Scientist: The target is a PadR family transcriptional regulator from Deinococcus: MPVLGAQFHILFSLLDGEKHGYAIMKAVQEDTRGRLKLGPATLYTNLKKMLAQGLIAETEKEEQSERRRYYQLSDQGRTLVEDELQQLEATLNLARQRRITGA

The binder starts as this antibody Fv: VH: EVQLQQSGVELVRAGSSVKMSCKASGYTSTDYLMNWVKQRPGQGLEWIGYNIPGIDQIAYNEKFKGKTTLTVDKSSSTAYMQLRSLTSEDSAVYFCARSGLGVGRFAAHYWGQGTTLTVSS VL: DIQMTQIPSSLSASLGDRVSISCRASQDVNNFLNWYQQKPDGTIKLLIYFADKLASGVPSRFSGSGSGTDYSLTISNLEQEDIATYFCQQFNSNPWTFGGGTKLEIK

Where do they meet?

Colleague: At target helices bearing Y22, M25, K26, P40, A41 and Y44, and a charged strand bearing E66, R68 and R69. Binder residues are marked heavy or light and numbered sequentially along each chain. All structures and binding changes here are computed predictions, not observations.

Scientist: Call the best design so far the template. Is heavy Y50->F + D56->A + Y110->F likely to harm binding?

Colleague: Yes, likely severely. Heavy Y50 in CDR-H2 rests against target P40, heavy Y110 in CDR-H3 hydrogen-bonds to target E66, and heavy D56 has no stable contact. Phenylalanine lacks tyrosine's hydroxyl, which may matter, but no reliable pose emerges to check.

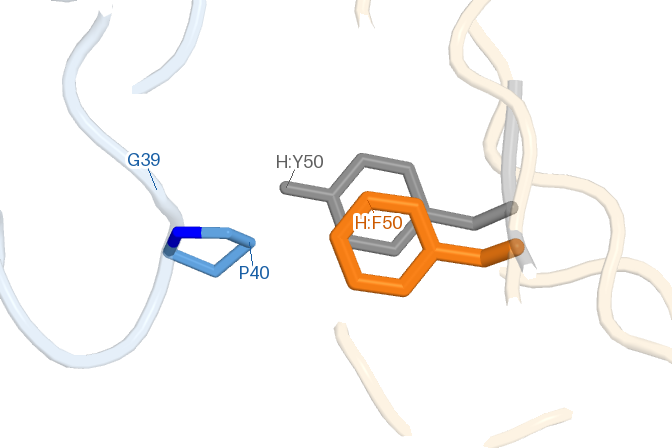
Heavy Y50->F near target G39 and P40, with the old side chain gray, the new orange and target residues blue. Here and below, any dashes link polar atoms that lie close in one sampled model; the text follows the consensus of the predictions, so the two can differ.

Scientist: Briefly, how does heavy Y50->N + light N92->T change binding?

Colleague: It sharply erodes predicted binding. Asparagine removes the ring against target P40, while light N92 in CDR-L3 only grazes target A41. The ring seems the likelier loss, though the new contacts are uncertain.

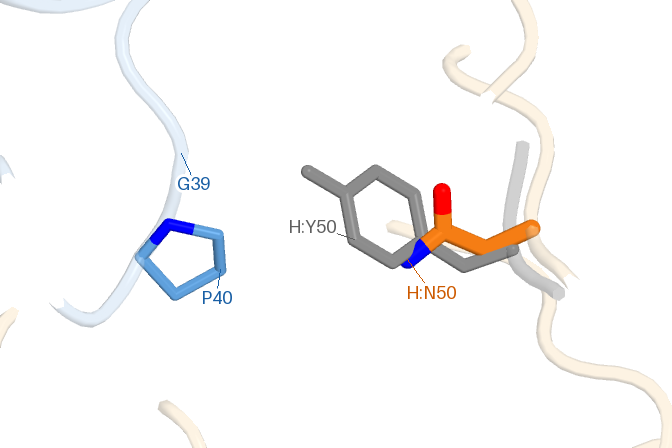
Heavy Y50->N, overlaid on the template's pose, near target G39 and P40.

Scientist: Which way does binding move with heavy Y50->N + I55->W + light N92->F?

Colleague: Far downward, in the prediction. Heavy I55 in CDR-H2 nestles against target M25 and K26, where tryptophan may be too bulky. With the heavy Y50 ring also gone, light 92 enlarged and no dependable pose, the cause stays open.

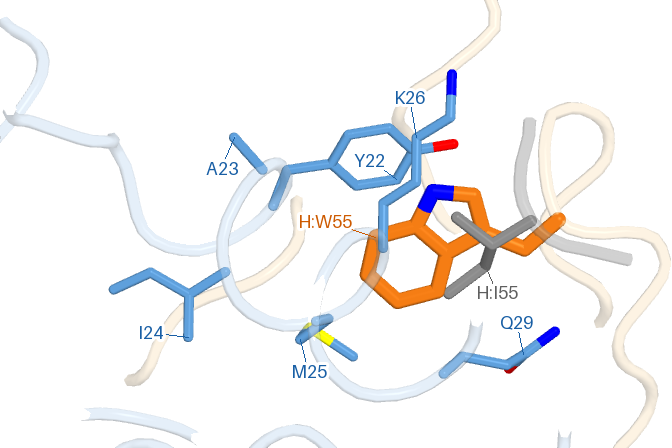
Heavy I55->W, overlaid on the template's pose, near target M25, K26 and Q29.

Scientist: Is heavy I55->D + F106->I + light F32->L an improvement or a regression?

Colleague: A large predicted regression. Heavy F106 in CDR-H3 covers target P40 and Y44, and light F32 in CDR-L1 covers target A41 and Y44. Removing both rings and putting charge beside target M25 plausibly spoils hydrophobic packing, although the variant cannot be placed reliably.

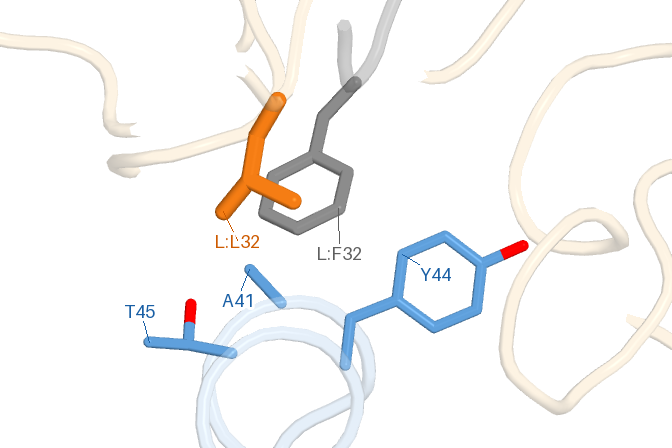
Light F32->L near target A41, Y44 and T45.

Scientist: Should I expect light F91->W to boost binding?

Colleague: Yes, a boost is likely. In CDR-L3, phenylalanine only brushes target A41, whereas tryptophan lies against target P40, A41 and Y44. Its larger ring apparently fills spare room. Heavy F106 also gains contact with target Y22 and M25. This becomes the template.

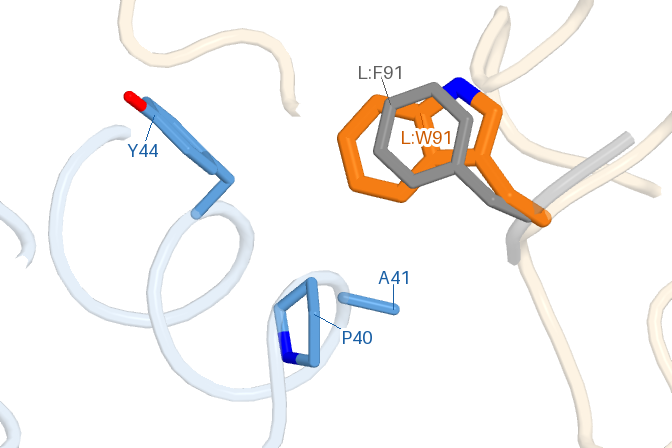
Light F91->W near target P40, A41 and Y44.

Scientist: Is heavy D31->E + I52->T + light W91->F likely to be harmful?

Colleague: Yes, likely very harmful. Heavy D31 in CDR-H1 and heavy I52 in CDR-H2 both touch target Y22. Lengthening one and making the other smaller and polar may compound the loss of tryptophan, but the pose is unresolved.

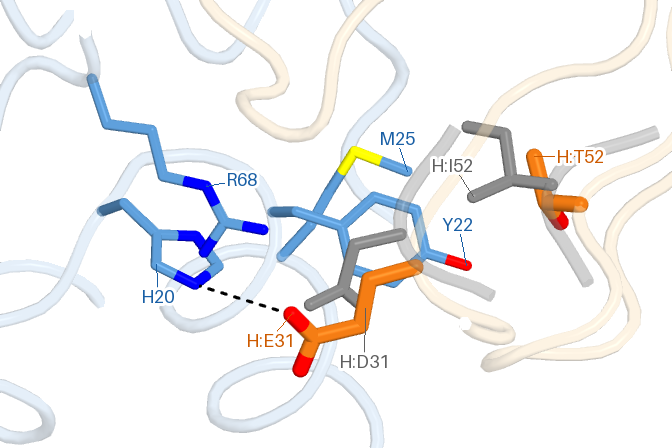
Heavy D31->E + I52->T near target H20, Y22, M25 and R68.

Scientist: What does heavy G54->F + R105->I do to binding?

Colleague: It boosts predicted binding, and both changes are kept. Heavy G54 in CDR-H2 scarcely reaches target K26, while phenylalanine presses against target Y22 and K26. Heavy R105 in CDR-H3 sits against the similarly positive target R69, whereas isoleucine makes no lasting contact. Added packing and reduced repulsion could each contribute.

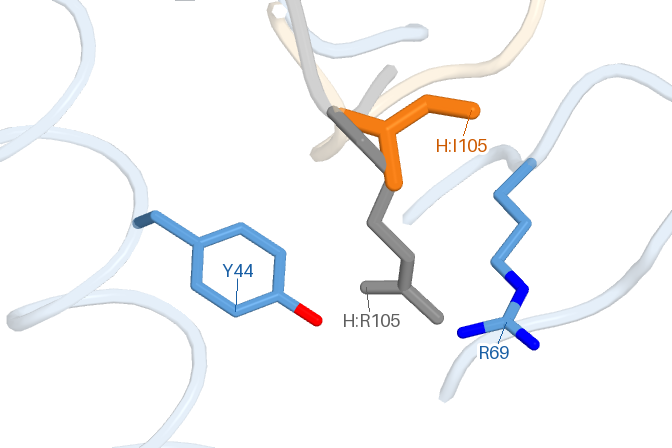
Heavy R105->I near target Y44 and R69.

Scientist: Where does binding go with heavy F54->G + light W91->F?

Colleague: Steeply downward, as modelled. These reversions leave only glancing contact with target Y22 and A41, and heavy D31 loses its salt bridge to target R68. That suggests large rings help on these helices.

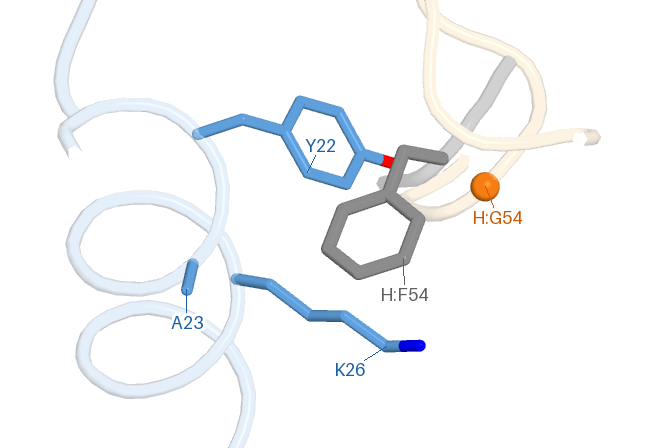
Heavy F54->G near target Y22, A23 and K26.

Scientist: Does heavy Y110->K improve on the template or fall behind?

Colleague: It is predicted to fall behind. Lysine might seem suited to the acidic target E66, yet it finds no stable partner. Tyrosine's hydrogen bond to that glutamate disappears, as does the one from heavy L101's backbone. Geometry apparently outweighs charge here.

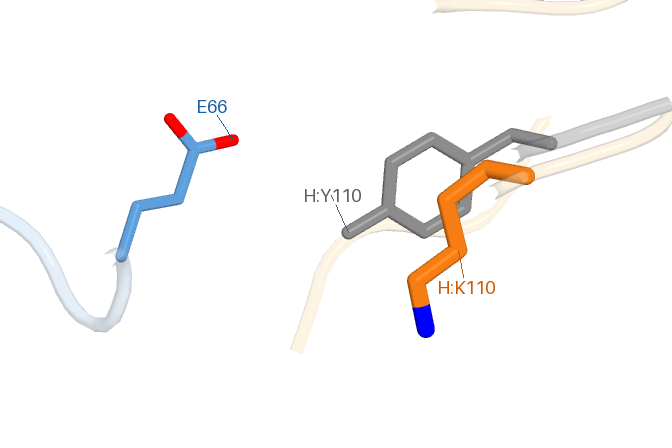
Heavy Y110->K near target E66.

Scientist: Should I expect a boost from heavy L101->S?

Colleague: No, expect about the same binding. This CDR-H3 leucine leans on target Q64 and E66, with a backbone hydrogen bond to the latter. Serine gives up the packing but still hydrogen-bonds to that glutamate, perhaps an even trade. The template keeps leucine.

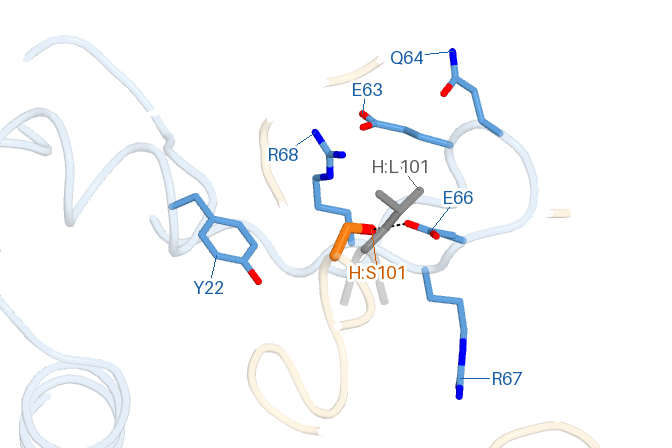
Heavy L101->S near target Q64, E66 and R68.

Scientist: Is heavy L101->E + V103->R + G104->Y likely to hurt?

Colleague: Yes, that is likely. Within CDR-H3, heavy E101 shifts from target E66 toward G21 and Y22, possibly repelled. Heavy R103 trades valine's contacts with target G21 and Y71 for a salt bridge to target E60, but approaches the positive target R67 and R69. Heavy Y104 finds no steady partner. Like charges may explain the decline.

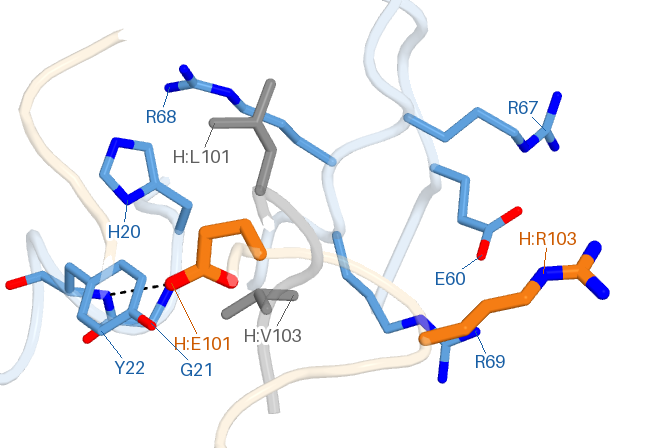
Heavy L101->E + V103->R near target Y22, E60, R67 and R69.

Scientist: How does heavy L33->D + light F50->Y affect binding?

Colleague: It greatly erodes computed binding. Heavy 33 in CDR-H1 keeps its backbone hydrogen bond to target Y22 and adds contact there. Light 50 in CDR-L2 stays on target Y44 and reaches target K48. Although heavy F106 loses target L43, the contacts do not explain such a drop.

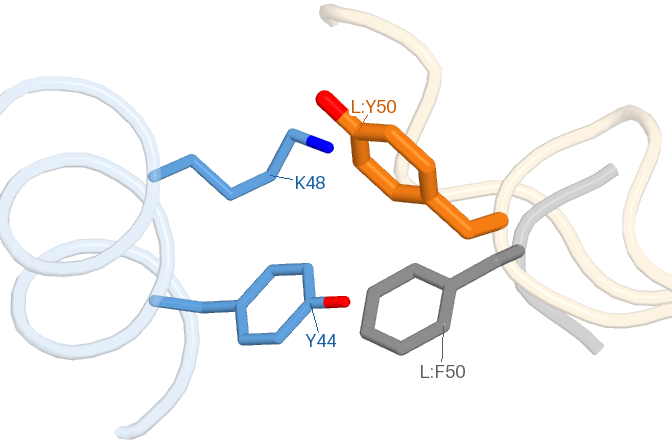
Light F50->Y near target Y44 and K48.

Scientist: Which direction does binding take with heavy S29->N + I55->V + V103->D?

Colleague: Upward, by prediction, making this the template. Heavy D103 leaves valine's partners, target G21 and Y71, for a salt bridge with target R69. Heavy V55 preserves isoleucine's contacts, and heavy 29 in CDR-H1 now just skims target Q64 and R68. Charge pairing is a plausible reason, but no change is isolated.

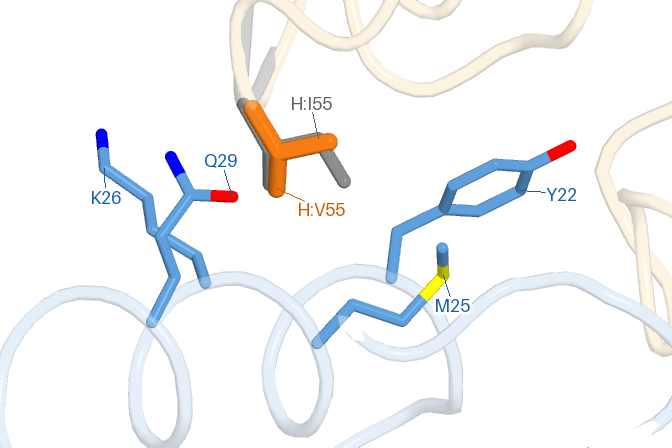
Heavy I55->V near target M25, K26 and Q29.

Scientist: Is heavy G100->D + light F32->R + F50->I a step forward or back?

Colleague: A long step back in predicted binding. Light R32 adds hydrogen bonds to target A41 and T45, and light I50 still touches target Y44. Heavy D100, like glycine, hardly meets the target, but its neighbors lose hydrogen bonds to target Y22 and E66. Replacing glycine may distort CDR-H3, and losing the rings may also cost.

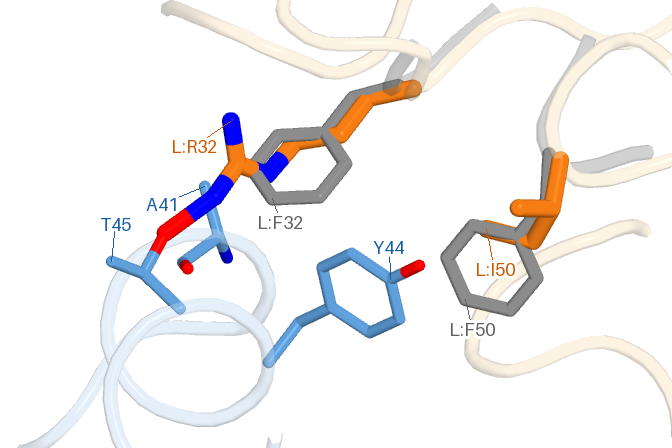
Light F32->R + F50->I near target A41, Y44 and T45.

Scientist: Should heavy Y27->D + V55->I strengthen binding?

Colleague: No, expect a decline. Heavy Y27 in CDR-H1 packs against and hydrogen-bonds to target Q64 and E66. Aspartate instead sets negative charge beside that glutamate, probably unfavorably. Heavy 55 also loses its backbone bond to target Q29, though isoleucine makes it in earlier templates.

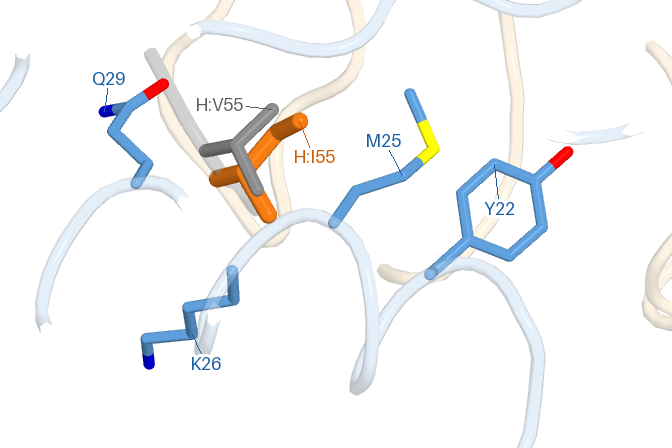
Heavy V55->I near target M25, K26 and Q29.

Scientist: Is heavy L33->A + I52->E likely to damage binding?

Colleague: Yes, likely badly. Both residues meet target Y22, heavy L33 through its backbone and heavy I52 through packing. Shrinking one and charging the other may disrupt the ring's nonpolar surroundings, but there is no trustworthy pose.

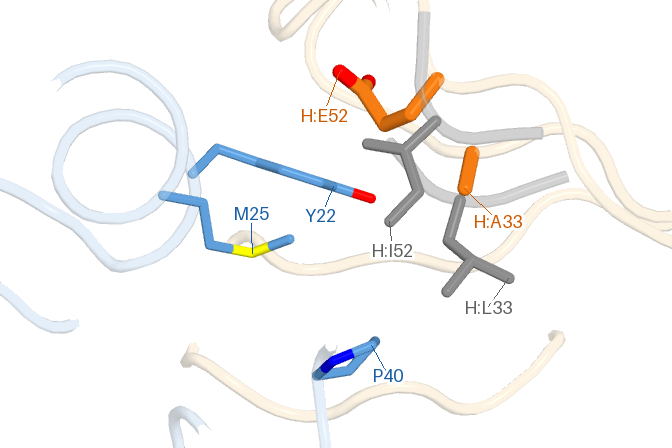
Heavy L33->A + I52->E near target Y22, M25 and P40.

Scientist: Which design comes out best?

Colleague: The one carrying heavy S29->N + G54->F + I55->V + V103->D + R105->I + light F91->W. It has a confidently modelled interface and far better predicted binding than the start: VH: EVQLQQSGVELVRAGSSVKMSCKASGYTNTDYLMNWVKQRPGQGLEWIGYNIPFVDQIAYNEKFKGKTTLTVDKSSSTAYMQLRSLTSEDSAVYFCARSGLGDGIFAAHYWGQGTTLTVSS VL: DIQMTQIPSSLSASLGDRVSISCRASQDVNNFLNWYQQKPDGTIKLLIYFADKLASGVPSRFSGSGSGTDYSLTISNLEQEDIATYFCQQWNSNPWTFGGGTKLEIK

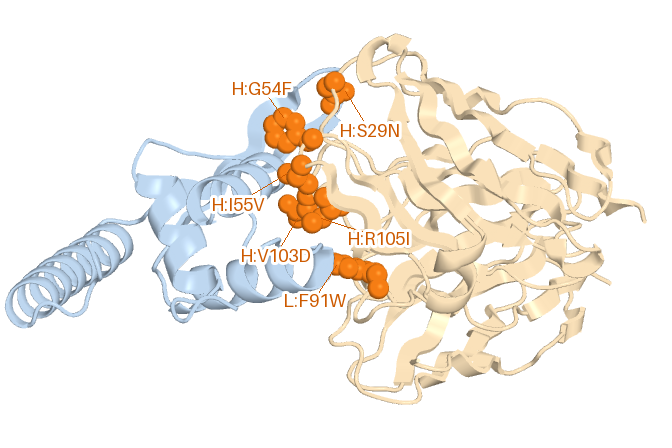
The final complex, with the target pale blue, the binder pale orange and changed side chains as orange spheres.

Scientist: So what does this target want from a binder?

Colleague: The predictions favor aromatic rings over target P40, A41 and Y44: tryptophan at light 91, the only gain traced to a single change, alongside light F32, F50 and W96 and heavy Y50. Around target Y22, M25 and K26, they favor hydrophobic heavy I52, F54 and V55.

Along the charged strand, they favor aspartates at heavy 31 and 103, facing target R68 and R69, and tyrosines at heavy 27 and 110, hydrogen-bonding to target E66. Heavy 101 accepts leucine or serine.

They disfavor stripping interface rings, charging hydrophobic positions and bringing like charges together, though most of that evidence comes from combined changes.